Interviewer: What surface of the target does the binder cover? The target is a host cell division inhibitor Icd-like protein from Erwiniaceae, and the binder is a nanobody.

Target sequence: MKMTQCKKHSLYVWRFGTTRIDDERETIKPQTVIAHTEHEARSSLDDYICYFAGKRPASPAEISTYQ

Starting nanobody: QVQLVESGGGLVQPGGSLRLSCVASGFTFEVLADNWFRQAPGKEREFVAGVNYYSGTTYYADSVKGRFTVSRDDAKNTVYLQMNSLKPEDTGVYYCKRNEEGNLEGLWGQGTQVTVSS

Designer: It covers a hydrophobic strand, the acidic loops beside it and the edge of a helix. The target's Ile49 and Tyr51 lie on the strand, Ile21 and Glu26 in one loop, Asp46 and Asp47 in another, and Arg42 on the helix. Numbering is sequential along each chain, with no antibody scheme. All structures are models, and the binding effects are predicted from them rather than measured.

Interviewer: What does threonine in place of Leu32 do, in the binder's CDR1 loop?

Designer: It is computed to be strongly unfavorable. Leucine rests against the target's Ile49 and Tyr51, whereas the variant has no reliable placement. Threonine is probably too short and polar for that patch.

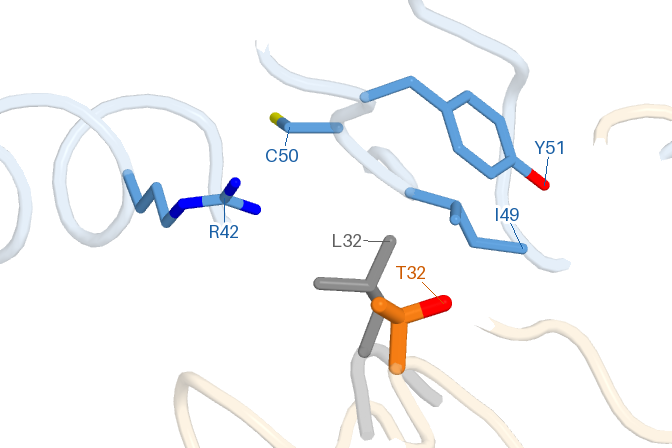
Threonine in place of Leu32, with the old side chain gray, the new one orange, and the target's Arg42, Ile49 and Tyr51 blue. These views use one predicted model apiece and draw its polar contacts as dashes; the text follows the consensus of the predictions, so the two can differ.

Interviewer: And aspartate in place of Asn35, also in CDR1?

Designer: That too is computed to be very unfavorable. Asparagine only grazes the target's Ile21 and Ile49, and aspartate yields no convincing complex. Burying a charge beside two isoleucines is the likely cost.

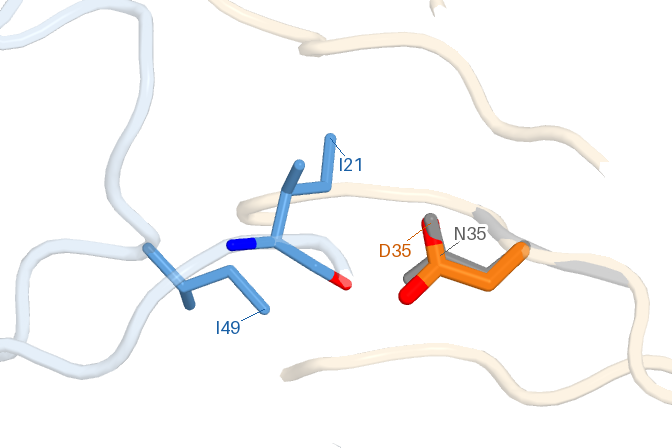
Aspartate in place of Asn35, overlaid on the baseline pose with the target's Ile21 and Ile49.

Interviewer: How about phenylalanine in place of Leu32, with glycine in place of Asn99 in CDR3?

Designer: The pair is computed to be strongly unfavorable. Both original residues touch the target's Ile49 and Tyr51, the asparagine hydrogen bonding to the tyrosine. The variant's pose is uncertain, and either the bulkier ring or the missing side chain could be responsible.

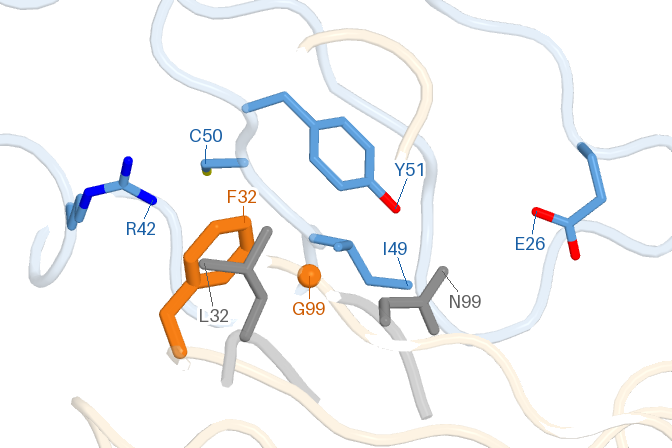
Phenylalanine in place of Leu32 and glycine in place of Asn99, with the target's Glu26, Ile49 and Tyr51.

Interviewer: What happens with valine in place of Leu104, in CDR3?

Designer: The computed effect is neutral, so leucine stays. Valine keeps the contact with the target's Tyr51 and adds one with its Ile28, suggesting that a smaller hydrophobic side chain serves about equally well.

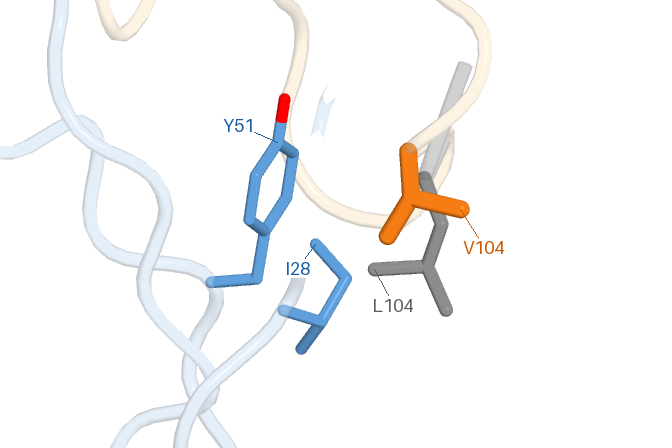
Valine in place of Leu104, beside the target's Ile28 and Tyr51.

Interviewer: And glycine in place of Ala33, in CDR1?

Designer: This is computed to be unfavorable. Alanine's methyl group sits against the target's Ile21 and Ile49, and without it no dependable pose emerges. Glycine may leave a gap or loosen the loop.

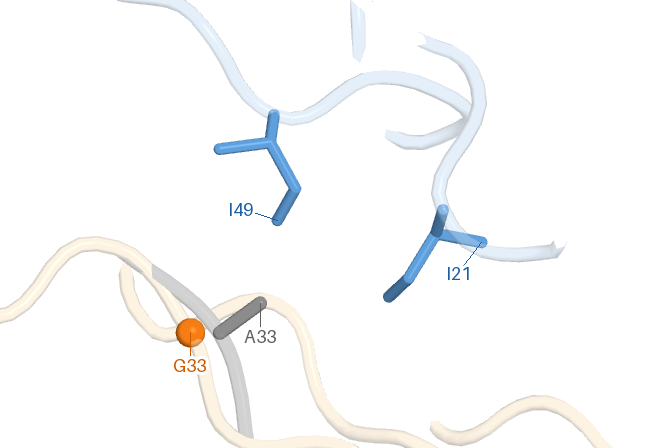
Glycine in place of Ala33, near the target's Ile21 and Ile49.

Interviewer: What about proline in place of Leu104?

Designer: Proline is computed to be unfavorable. Leucine leans on the target's Tyr51, but this variant cannot be placed with confidence. Since valine is tolerated, the trouble may be proline's constraint on the backbone.

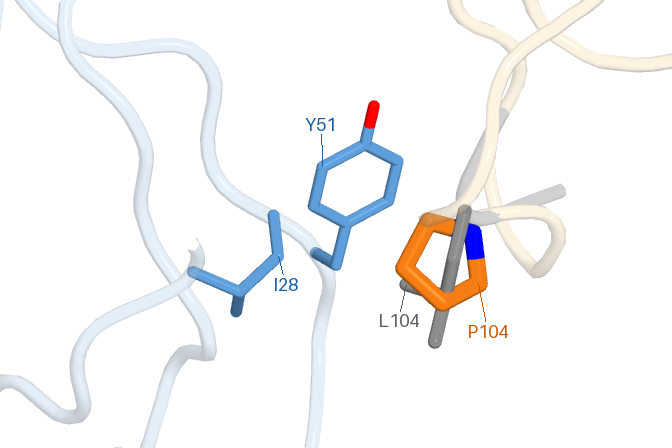
Proline in place of Leu104, with the target's Ile28 and Tyr51.

Interviewer: How does arginine in place of Lys97 fare, in CDR3?

Designer: It is computed to be favorable and becomes the baseline. Lysine forms a salt bridge with the target's Glu26. Arginine keeps that bridge, lies against the glutamate and hydrogen bonds to the target's backbone at Ile21 and Asp23. Its broad charged end offers several donors, which plausibly suits this loop. The binder's Phe37 also gains contact with the loop, though its Ala33 and Tyr59 each give up an interaction.

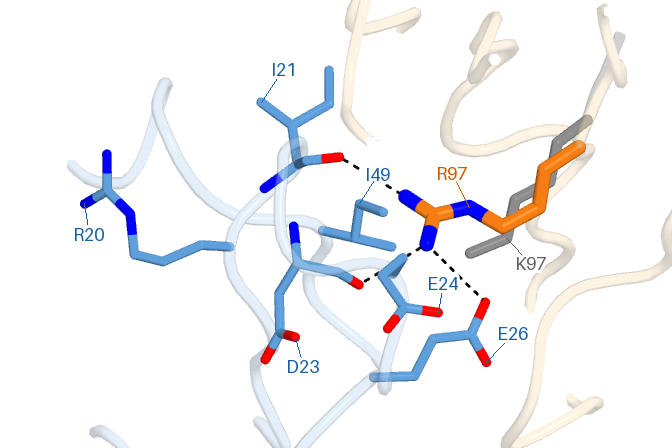
Arginine in place of Lys97, among the target's Ile21, Asp23, Glu24 and Glu26.

Interviewer: What of asparagine in place of Arg97, with methionine in place of Glu100, both in CDR3?

Designer: Together they are computed to be highly unfavorable, with no trustworthy pose. Arginine engages the target's acidic loop, while the glutamate only brushes the target's Tyr51. Losing arginine is the likelier cause, but the mutations are not separated.

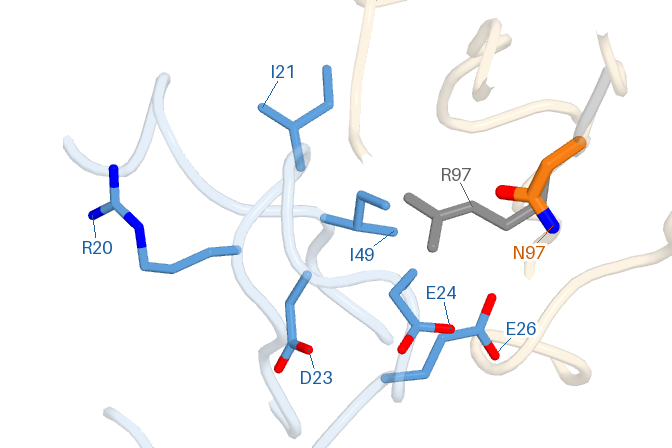
Asparagine in place of Arg97, overlaid on the baseline pose with the target's Ile21, Asp23 and Glu26.

Interviewer: And valine in place of Asn35, with histidine in place of Tyr59 in CDR2?

Designer: This variant is computed to be favorable, and both mutations join the baseline. Valine settles against the target's Ile21, which asparagine hardly reaches. Histidine covers the target's Ile21, Asp46 and Asp47 as tyrosine does, though here without the hydrogen bonds to Asp46. Better hydrophobic packing could explain the gain, but neither mutation can be credited alone.

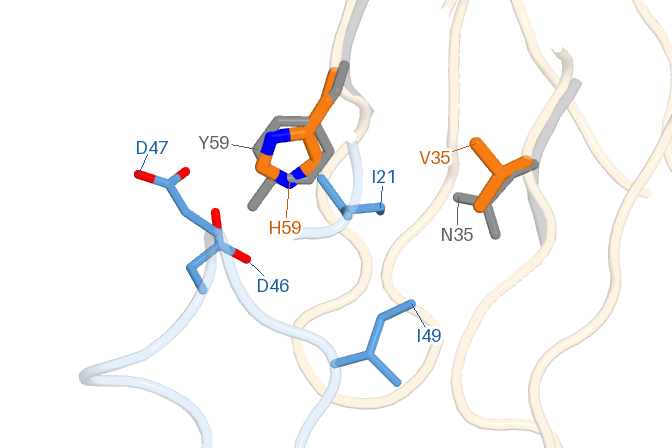
Histidine in place of Tyr59 and valine in place of Asn35, with the target's Ile21, Asp46, Asp47 and Ile49.

Interviewer: What does alanine in place of Gly106 do, in CDR3?

Designer: It is computed to be neutral, and glycine stays. Glycine's backbone hydrogen bonds to the target's Glu26, while alanine makes only glancing contact, so that bond seems dispensable.

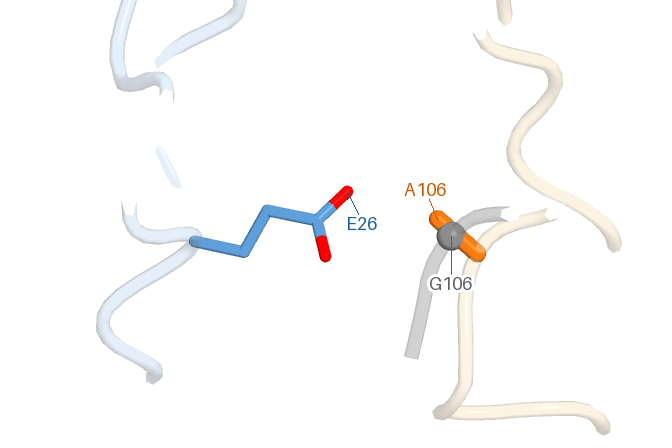
Alanine in place of Gly106, beside the target's Glu26.

Interviewer: How about leucine in place of Ala33, with serine in place of Gly106?

Designer: The computed outcome is strongly unfavorable. Leucine touches the target's Ile21 as well as the Ile49 that alanine meets, and serine, like glycine, hydrogen bonds to the target's Glu26. Elsewhere, though, the binder's Val35 loses the target's Ile21, its Asn52 loses a bond to the target's Tyr48 backbone, and its Glu44 nears the target's like-charged Glu24. Leucine may crowd its neighbors, although serine could contribute.

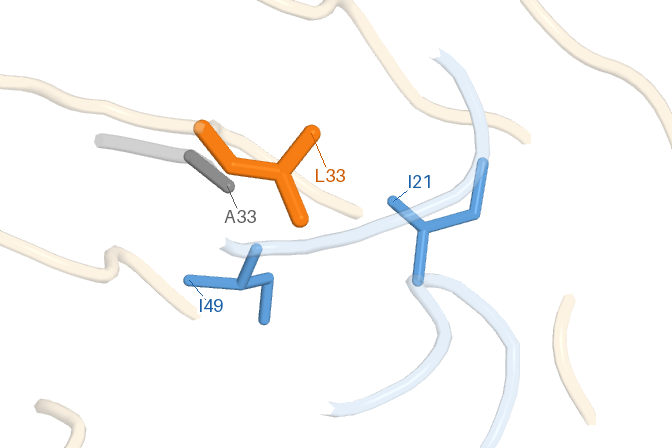
Leucine in place of Ala33, with the target's Ile21 and Ile49.

Interviewer: And glutamate in place of Leu32?

Designer: That is computed to be unfavorable. Glutamate gains a salt bridge to the target's Arg42 and still touches its Ile49, but loses its Tyr51. The binder's Ser55, Thr57 and His59 also lose interactions with the target's Asp46. The new charge pair apparently does not repay those losses.

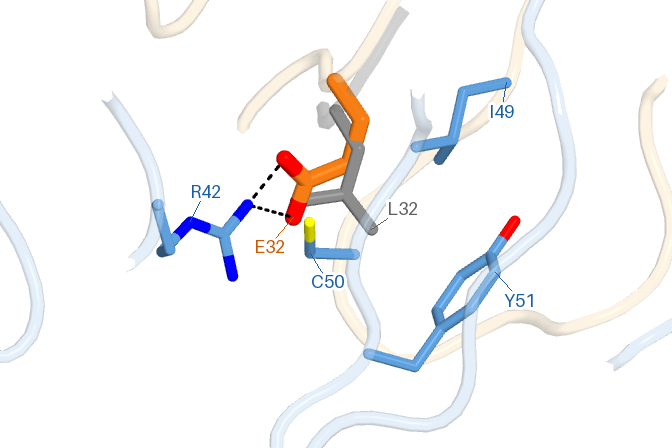
Glutamate in place of Leu32, near the target's Arg42, Ile49 and Tyr51.

Interviewer: What happens with phenylalanine in place of His59?

Designer: Essentially no change is computed, so histidine remains. Both rings lie against the target's Ile21, Asp46 and Asp47, although the binder's Ser55 and Thr57 each lose an interaction with that Asp46. Ring packing may matter more here than polarity.

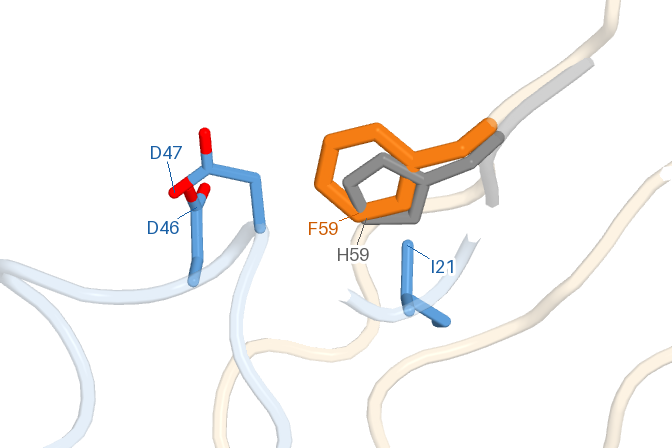
Phenylalanine in place of His59, with the target's Ile21, Asp46 and Asp47.

Interviewer: What about aspartate in place of Val35, with leucine in place of Asn103 in CDR3?

Designer: The combination is computed to be very unfavorable. In the baseline, valine meets the target's Ile21 and the asparagine's backbone bonds to the target's Tyr51. The variant has no reliable pose. This fits the earlier result for aspartate at 35, though leucine's share is unknown.

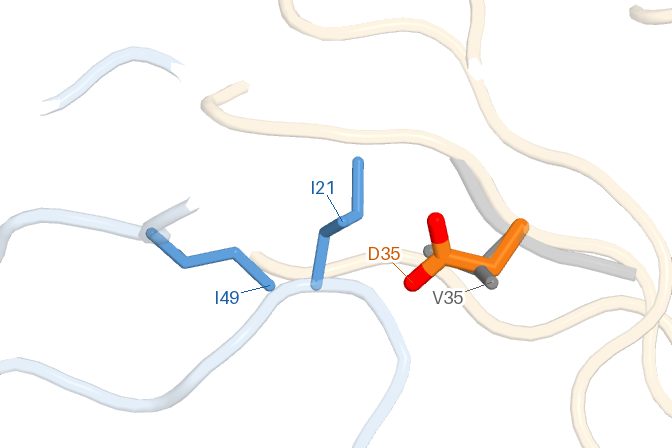
Aspartate in place of Val35, overlaid on the baseline pose with the target's Ile21 and Ile49.

Interviewer: And phenylalanine in place of Tyr54, in CDR2?

Designer: It is computed to be neutral and is not kept. Tyrosine touches the target's His39 and Arg42, and phenylalanine only the arginine, so the hydroxyl and the histidine contact appear to add little.

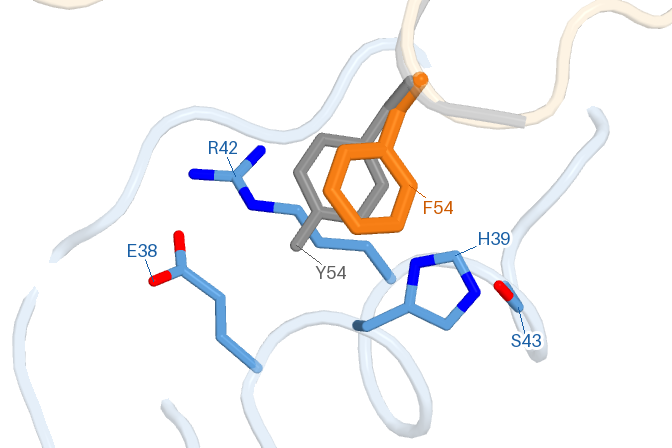
Phenylalanine in place of Tyr54, beside the target's Glu38, His39, Arg42 and Ser43.

Interviewer: How does lysine in place of Tyr54 compare?

Designer: Lysine is computed to be favorable and enters the baseline. The contacts do not explain why. It loses the target's His39 and lies against the like-charged Arg42, while the binder's Ser55 and Thr57 lose hydrogen bonds to the target's Asp46.

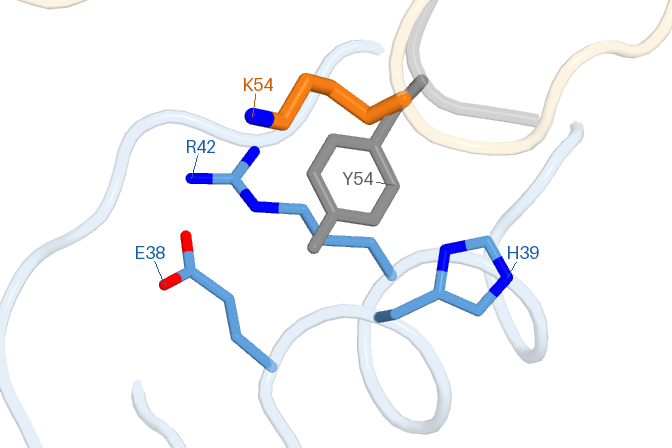
Lysine in place of Tyr54, with the target's Glu38, His39 and Arg42.

Interviewer: What does histidine in place of Asn103 do?

Designer: The computed effect is neutral, and asparagine stays. In this baseline either residue only skims the target's Tyr51, so the side chain probably has little to do.

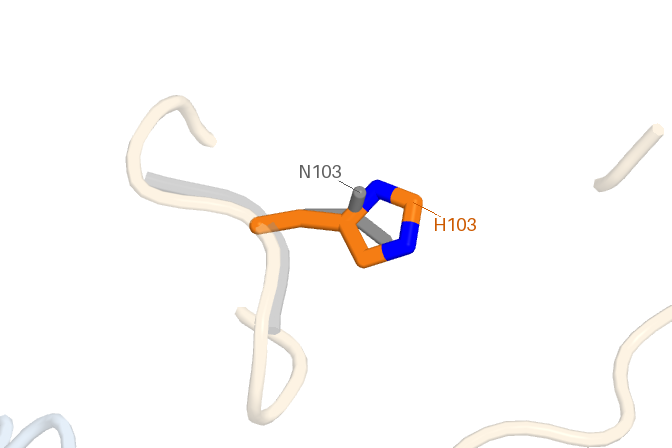
Histidine in place of Asn103, with no target residue near enough to draw.

Interviewer: Which design comes out best overall?

Designer: The one carrying valine in place of Asn35, lysine in place of Tyr54, histidine in place of Tyr59 and arginine in place of Lys97. It is computed to be far more favorable than the start, with a confidently modelled interface.

Final nanobody: QVQLVESGGGLVQPGGSLRLSCVASGFTFEVLADVWFRQAPGKEREFVAGVNYKSGTTHYADSVKGRFTVSRDDAKNTVYLQMNSLKPEDTGVYYCRRNEEGNLEGLWGQGTQVTVSS

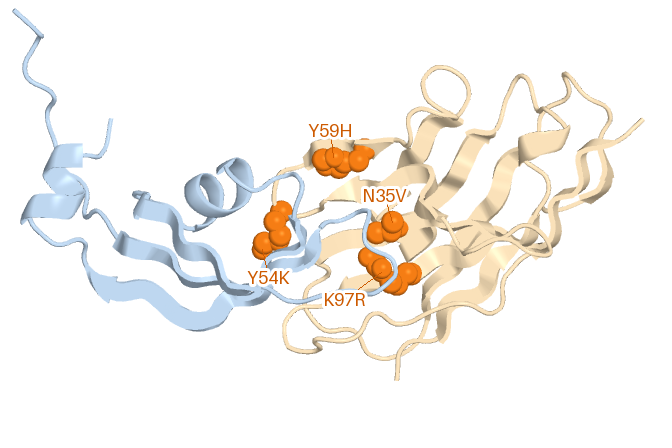
The whole final complex, with the target pale blue, the binder pale orange and the side chains that differ from the start as orange spheres.

Interviewer: So what does this target want from a binder?

Designer: The predictions favor closely fitted hydrophobic side chains over the target's Ile21, Ile49 and Tyr51: leucine at binder position 32, alanine at 33, and leucine or valine at 104. Valine at 35 and histidine at 59 are favored as a pair, and phenylalanine also serves at 59.

Around that center, they favor arginine at 97 against the acidic loop, and lysine at 54 for unclear reasons. The final model also keeps the binder's Asn52 bonded to the target's backbone, its Asn99 bonded to the target's Tyr51, and its Glu101 paired with the target's Arg42, though no variant isolates these.

They disfavor aspartate at 35, threonine or glutamate at 32, glycine at 33 and proline at 104. Extra bulk at 32 or 33 is suspect too, although that evidence comes only from paired mutations.